Substitutions in a minibinder against a DUF5659 domain-containing protein

The target was a DUF5659 domain-containing protein from the Olavius algarvensis spirochete endosymbiont.

Target sequence: MEPIQTDSIQEHSIRTSDFYEAAYYLSEGIPPEEITCRHLNKNIICDFYFDPRQIGSHQFNYHSSQAIVNLLAFRRSYAEVLTCANQAKREYRKGQKSASYGE

Starting binder sequence: SEETIRLMEIFVELLEEEEEEEEEEEEEEEEEEVEELAKRNLELLKNGIPITLPTRKHRKRLKEIMKELLEEARKANQ

This is the structural model for those sequences.
Amino acid sequence: MEPIQTDSIQEHSIRTSDFYEAAYYLSEGIPPEEITCRHLNKNIICDFYFDPRQIGSHQFNYHSSQAIVNLLAFRRSYAEVLTCANQAKREYRKGQKSASYGE
Amino acid sequence: SEETIRLMEIFVELLEEEEEEEEEEEEEEEEEEVEELAKRNLELLKNGIPITLPTRKHRKRLKEIMKELLEEARKANQ
């Protein structure tokens, strides 16, 4: 019945483009498995992918407004998420530039 | 107190740093939830450092409310 898993992590991972959600998971010691980028209008959006087995109840807590964090610790994790996102965006832009010139 | 104001400033700064996307917003019946979240976070910040994280749908309006509360706190602290 269930689909046969031969797919990428992206299809069976918890995905979010919400930096707060990603920073929450990171603050709980759960790093993203993968970060990808895509165009949306004139913006580049970063998607963070997490292993659902590591996430546990954190996803539910976040989306039900029950995720309580230390503000200063969260700020650090948010800064790390921004750093990761900016790096991913730089790599994405390099790939687009190369594709544009036929590289 | 000055510590509470500083923590509120940090929280507001985090809300302002959020990258904005152009999406249609589902407005509306979330106002009660956002107001409750703002009250909850104000009380948490008065008693310590913990906050309840806002989801994406709440952050824009929460930012506005927290800025108002911060201004009120600054006036009361004078």
């Amino acid at each position: 019945m269930e689909p046969i898993q031969t797919d990428s992590i992206q299809e069976h991972s918890i995905r979010t483009s919400d930096f707060y959600e990603a920073a929450y998971y990171l603050s709980e010691g759960i790093p993203p498995e993968e970060i990808t980028c895509r165009h949306l209008n004139k913006n580049i959006i970063c998607d963070f992918y997490f292993d659902p087995r590591q996430i546990g109840s954190h996803q539910f807590n976040y989306h039900s407004s029950q995720a309580i964090v230390n503000l200063l610790a969260f700020r650090r994790s948010y800064a790390e998420v921004l750093t990761c996102a900016n790096q991913a965006k730089r790599e994405y832009r390099k790939g687009q530039k190369s594709a544009s010139y036929g590289e | 107190s000055e510590e509470t104001i500083r923590l509120m400033e940090i929280f507001v700064e985090l809300l302002e740093e959020e990258e904005e996307e152009e999406e249609e917003e589902e407005e509306e019946e979330e106002e009660e939830e956002v107001e409750e979240l703002a009250k909850r976070n104000l009380e948490l910040l008065k008693n310590g450092i913990p906050i309840t994280l806002p989801t994406r749908k709440h952050r824009k309006r929460l930012k506005e409310i927290m800025k108002e509360l911060l201004e009120e706190a600054r006036k009361a602290n004078q």

Every structure and every effect on binding described here was computed rather than measured.

1. The first variant combined Leu53Lys and Arg59His. Binder Leu53, in a loop, sat among target Tyr20, Tyr24, Tyr62, Ala67, Val69 and Phe74, while Arg59, in the third helix, formed a salt bridge with target Asp18, lay against Tyr20 and hydrogen-bonded to Tyr62. The substitutions greatly reduced predicted affinity. The variant could not be placed reliably on the target, so its contacts are unknown, but lysine would plausibly be a poor fit for so hydrophobic a pocket.

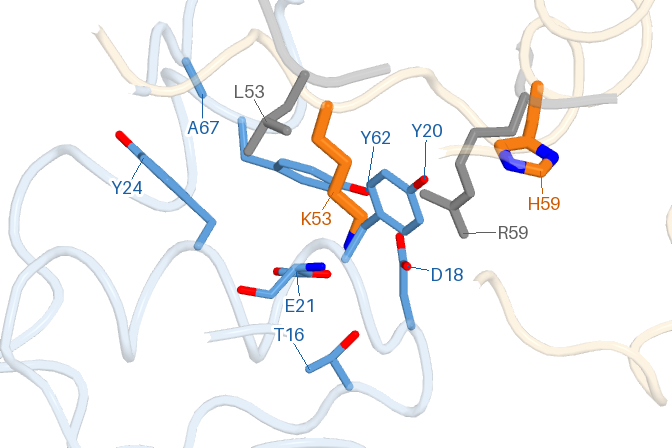
Leu53Lys and Arg59His laid onto the starting pose near target Asp18, Tyr20, Tyr24 and Tyr62, with old side chains gray, new ones orange and target residues blue. Throughout, dashed lines are the polar contacts of just the one model drawn; a bond that most other predictions lack is treated as absent in the text.

2. Glu21Ser and Arg59Ala replaced a first-helix glutamate that grazed target Asn43 and the arginine paired with target Asp18. The complex was predicted to be far weaker than with the working design, still the starting sequence. Neither new residue held a contact, and binder Arg40, Leu53 and Thr55 lost interactions too, suggesting that the arginine had steadied its surroundings.

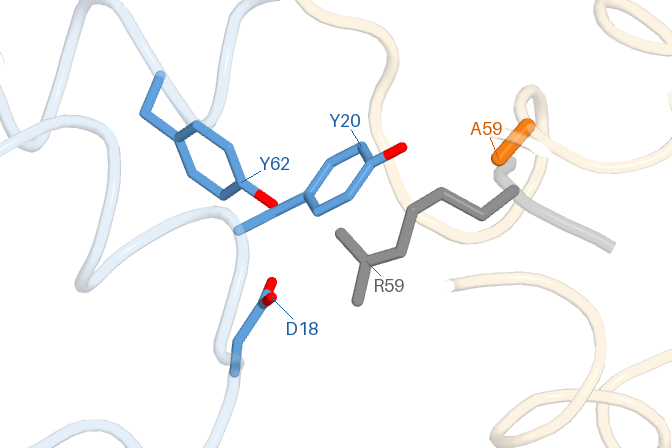
Arg59Ala beside target Asp18, Tyr20 and Tyr62.

3. Leu7Val and Glu18Asp shortened two first-helix side chains, the leucine resting on target Leu71 and the glutamate just reaching target Tyr78. Predicted affinity stayed about the same, and neither was kept. Binder Val7 hardly reached Leu71, whereas binder Asp18 settled against target Tyr20, so a loss and a gain may have cancelled.

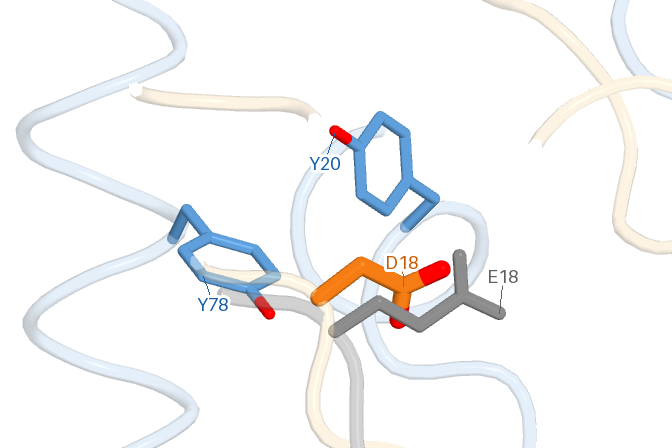
Glu18Asp with target Tyr20 and Tyr78.

4. Glu17Leu and Glu21Arg altered first-helix glutamates that lay against target Tyr78 and brushed target Asn43, respectively. The change hurt predicted binding. Binder Leu17 stayed on Tyr78, and Arg21 met target Phe19 and hydrogen-bonded to the backbone of target Ser17. These added contacts did not explain the decline.

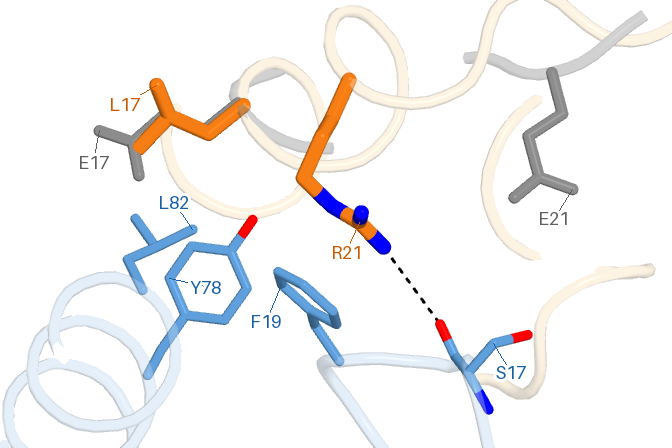
Glu21Arg and Glu17Leu near target Ser17, Phe19, Tyr78 and Leu82, with the old binder laid onto the new pose.

5. Glu18Asp returned with Thr52Val, in the binder's strand. The glutamate had skimmed target Tyr78, and the threonine had touched target Ser65. This variant's predicted affinity rose above that of the working design, and both substitutions were carried forward. Binder Asp18 again met target Tyr20, and Val52 stayed on Ser65. Valine favors strand conformations and may have firmed up this segment, although the aspartate could equally have brought a benefit that Leu7Val had masked.

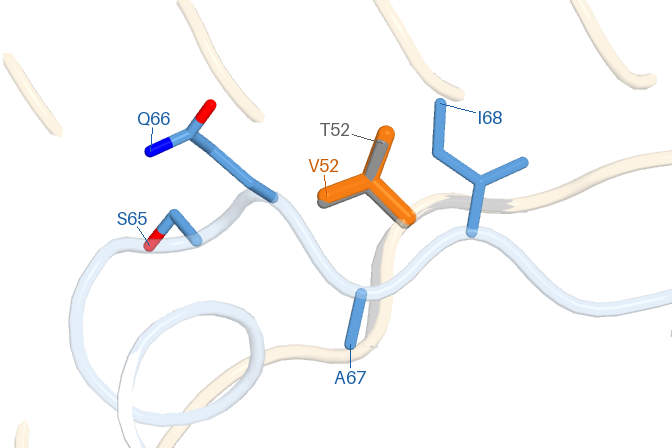
Thr52Val alongside target Ser65, Gln66, Ala67 and Ile68.

6. Arg40Lys and Arg59Glu replaced a second-helix arginine, now only lightly touching target Ser65 and Ile68, and the arginine engaging target Asp18, Tyr20 and Tyr62. The substitutions sharply lowered predicted affinity. Binder Lys40 made no lasting contact, Glu59 only grazed Tyr20, and Arg56 lost its hydrogen bonds to target Ser17. A carboxylate facing the target's Asp18 probably turned attraction into repulsion.

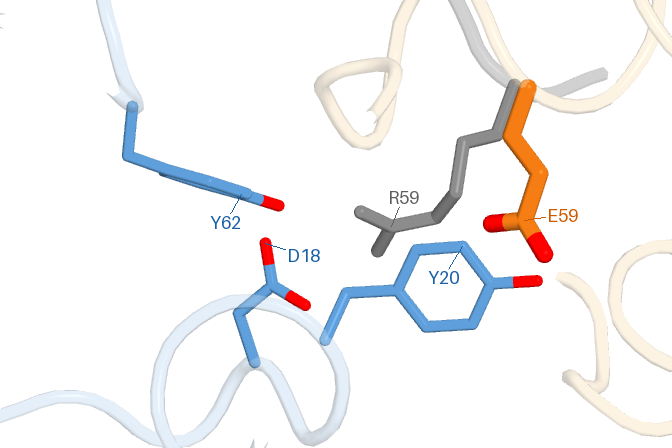
Arg59Glu with target Asp18, Tyr20 and Tyr62.

7. Phe11Lys and Leu14Ile changed the inward face of the first helix, where the phenylalanine covered target Leu71 and the leucine lay against target Phe74, Arg75 and Tyr78. The modelled complex was much weaker than the working design's. Binder Lys11 scarcely met Leu71, and Ile14 gained that residue but gave up Tyr78. A new salt bridge from binder Glu13 to target Arg75 apparently could not offset the disturbed hydrophobic packing.

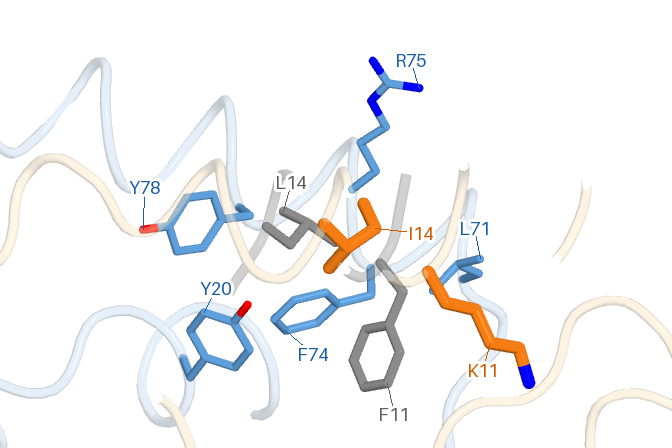
Leu14Ile and Phe11Lys facing target Tyr20, Leu71, Phe74, Arg75 and Tyr78.

8. Leu7Thr and Phe11Tyr each replaced a residue resting on target Leu71. Predicted affinity went down. Binder Tyr11 kept the contact, but Thr7 nearly lost it, and Ile10 came away from target Arg75. Since the similarly sized valine had been tolerated at position 7 in variant 3, the added hydroxyl groups were a likelier cause than the shortening.

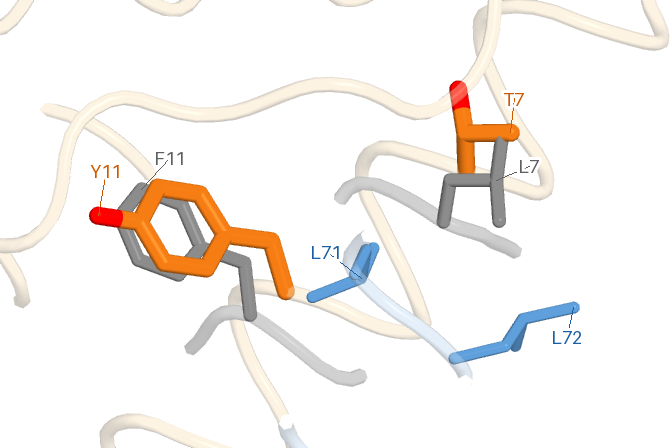
Phe11Tyr and Leu7Thr near target Leu71 and Leu72.

9. Next came Phe11Pro, Glu17Phe and Leu45Thr. Binder Phe11 had covered target Leu71, Glu17 had made a backbone hydrogen bond to target Tyr78, and Leu45, in the second helix, had just reached Leu71. The changes badly hurt predicted binding. Binder Phe17 spread over target Tyr20, Arg75 and Tyr78, and Pro11 still met Leu71, but Thr45 lost touch and Leu7, Ile10 and Leu14 each shed a contact. Proline lacks the amide hydrogen a helix needs and may have distorted the first helix.

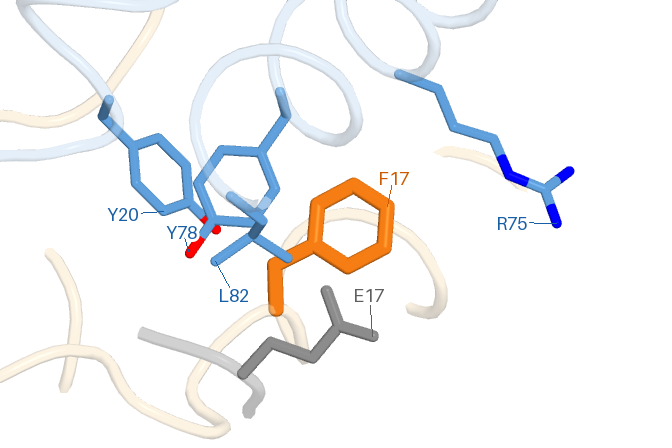
Glu17Phe among target Tyr20, Arg75, Tyr78 and Leu82.

10. Glu17Leu was tried again, with Glu21Val and Ile49Val. Binder Glu17 had bonded through its backbone to target Tyr78, Glu21 had brushed target Ile45, and Ile49, just before the strand, had touched target Asn70 and paired with the Leu71 backbone. The variant's computed affinity exceeded the working design's, and all three were retained. Binder Leu17 lay on Tyr78, Val49 preserved the isoleucine's contacts, and Val21 had no stable partner, while Glu22 gained a hydrogen bond to target Asn43. Removing two charges near a largely hydrophobic surface may have helped, and the contrast with variant 4 cast suspicion on Arg21 there.

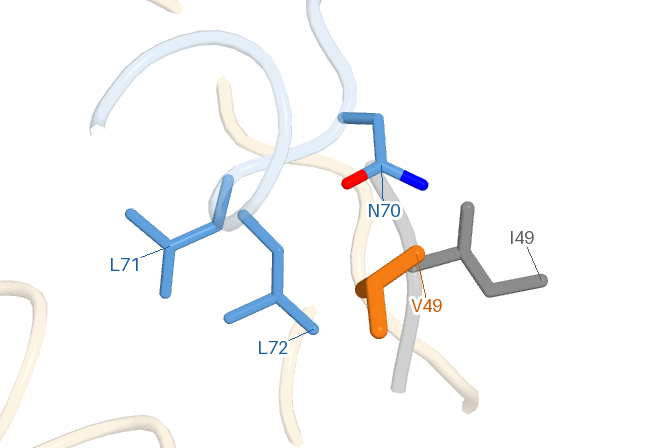
Ile49Val beside target Asn70, Leu71 and Leu72.

11. Leu14Met and Arg59Val removed the leucine lying on target Phe74, Arg75 and Tyr78 and the arginine bridging to target Asp18. The substitutions reduced predicted affinity severely. Binder Met14 kept Phe74 but traded Arg75 and Tyr78 for Tyr20 and Leu71. Binder Val59 still touched Tyr20 but could supply neither the salt bridge nor the hydrogen bond to target Tyr62, suggesting that packing alone was insufficient there.

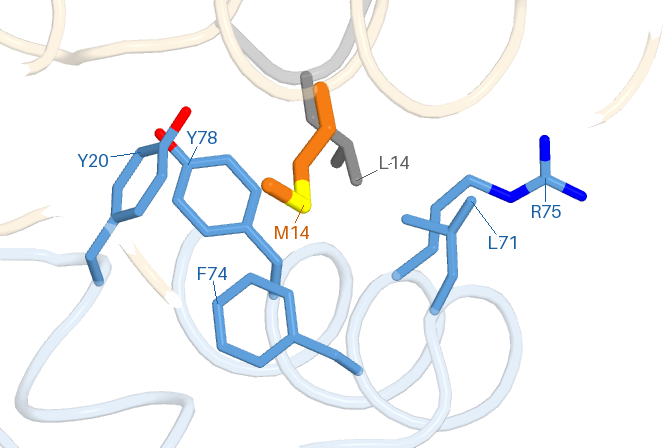
Leu14Met with target Tyr20, Leu71, Phe74, Arg75 and Tyr78.

12. Glu22Gln and Pro50His replaced a loop glutamate hydrogen-bonded to target Asn43 and a strand proline that only skimmed target Ile68, Val69 and Asn70. The complex was predicted to be tighter, and this became the working design. Binder Gln22 hydrogen-bonded to the backbones of target Ser17 and Phe19, His50 packed against all three of the proline's neighbours, and binder Asp18 gained a hydrogen bond to target Tyr78. A neutral amide probably sat more easily beside the target's Asp18, and histidine offered more surface than proline, but their contributions were not separated.

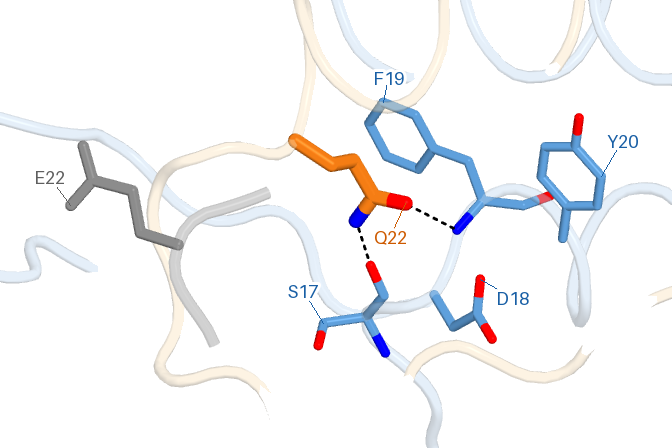
Glu22Gln near target Ser17, Asp18, Phe19 and Tyr20, with the old binder laid onto the new pose.

13. Glu25Ala and Leu45Phe altered a loop glutamate that bonded to target Ser17 and Arg38, and the leucine at the edge of target Leu71. Predicted affinity fell. Binder Phe45 made fuller contact with Leu71, but Ala25 touched nothing consistently, and Gln22 and Glu24 each lost a contact. Either a loosened loop or the bulk of the new ring could have been responsible.

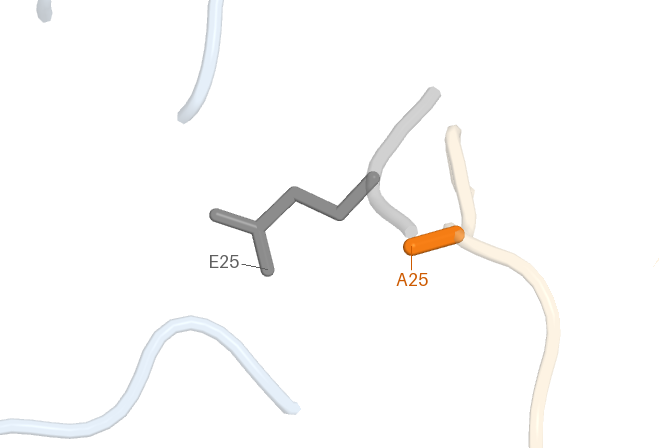
Glu25Ala, with the old binder laid onto the new pose and no target residue close enough to be drawn.

14. Leu17Tyr and Val21Thr changed two residues that by now both rested on target Leu82, the leucine also touching target Tyr78 and the valine target Phe19. The change was unfavorable for predicted binding. Binder Tyr17 retained only Tyr78, Thr21 came free, and binder Asp18 and Gln22 lost hydrogen bonds. This patch seemed to prefer purely aliphatic side chains to more polar ones.

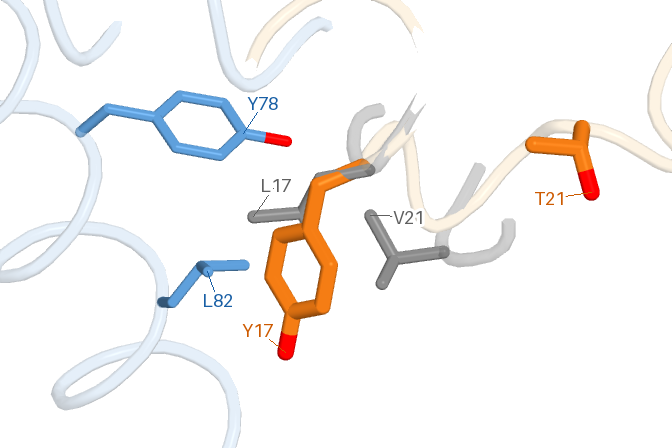
Val21Thr and Leu17Tyr by target Tyr78 and Leu82, with the old binder laid onto the new pose.

15. Phe11Tyr, Gln22Lys and Leu53Gly were made together. Binder Phe11 had covered target Leu71, Gln22 had bonded to the backbones of target Ser17 and Phe19, and Leu53 had filled the aromatic pocket. The variant's predicted affinity sank far below the working design's. Binder Tyr11 stayed on Leu71, but Lys22 found no partner, Gly53 only grazed target Tyr62, and Leu14 and Leu15 lost their backbone hydrogen bonds to target Tyr20. The emptied pocket was probably the largest cost.

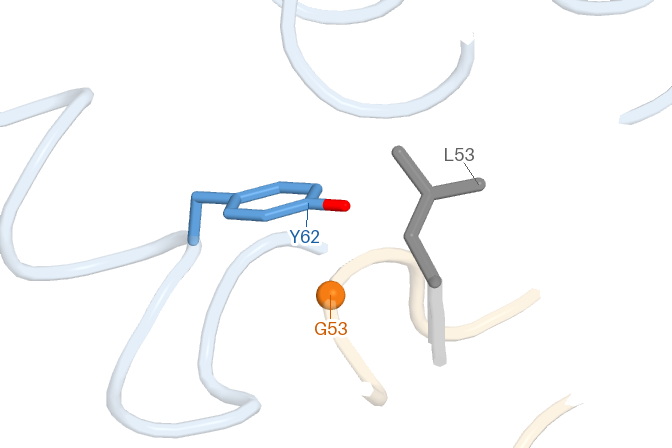
Leu53Gly beside target Tyr62, with the old binder laid onto the new pose.

16. Glu25Trp and Arg56Asn replaced the glutamate bonded to target Ser17 and Arg38 and a third-helix arginine that hydrogen-bonded to Ser17 and lay against target Asp18. The substitutions were roughly neutral for predicted affinity and were not adopted. Binder Trp25 held no contact, and Asn56 merely brushed target Asp18 and Tyr62. The lost polar bonds thus appeared dispensable, which made Leu45Phe the likelier liability in variant 13.

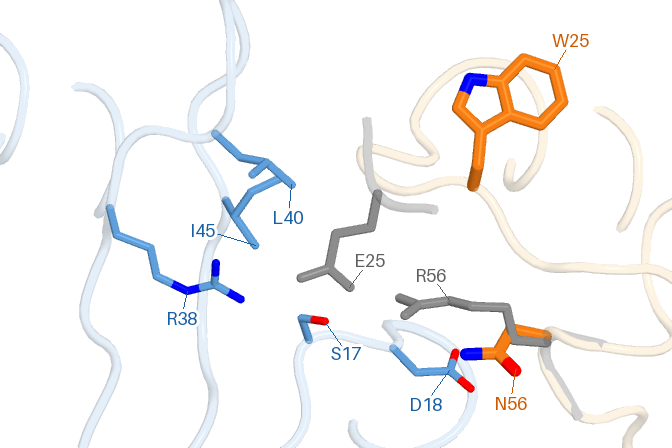
Arg56Asn and Glu25Trp near target Ser17, Asp18, Arg38, Leu40 and Ile45.

The best design overall was variant 12, carrying Glu17Leu, Glu18Asp, Glu21Val, Glu22Gln, Ile49Val, Pro50His and Thr52Val. It was predicted to bind far better than the starting binder, with a confidently modelled interface.

Final binder sequence: SEETIRLMEIFVELLELDEEVQEEEEEEEEEEEVEELAKRNLELLKNGVHIVLPTRKHRKRLKEIMKELLEEARKANQ

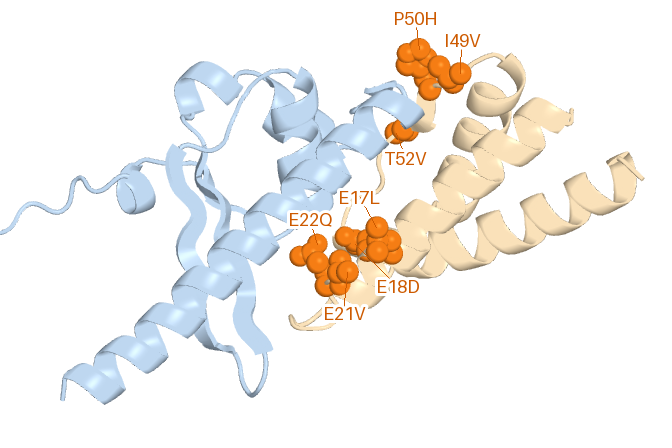
The whole final complex, with the target pale blue, the binder pale orange and side chains that differ from the start as orange spheres.

For this target, the predictions favored a leucine at binder position 53, filling the pocket lined by target Tyr20, Tyr24, Tyr62 and Phe74, and an arginine at binder position 59, reaching target Asp18, Tyr20 and Tyr62. Every variant that changed either fared far worse, though none changed it alone. Binder residues 49 to 53 paired with the target backbone at Leu71, Val69 and Ala67, and the favored sequence had valines at 49 and 52 and histidine at 50.

Along the binder's first helix, the predictions favored hydrophobic residues at 7, 10 and 11 over target Leu71, leucine at 14 against target Phe74, Arg75 and Tyr78, and leucine and valine at 17 and 21 by target Leu82. Aspartate at 18 and a neutral glutamine at 22 completed that side, while the polar contacts of binder positions 25 and 56 seemed negotiable. The predictions argued against charges or hydroxyls on the hydrophobic patches, proline within the first helix, and any loss of the leucine at 53 or the positive charge at 59.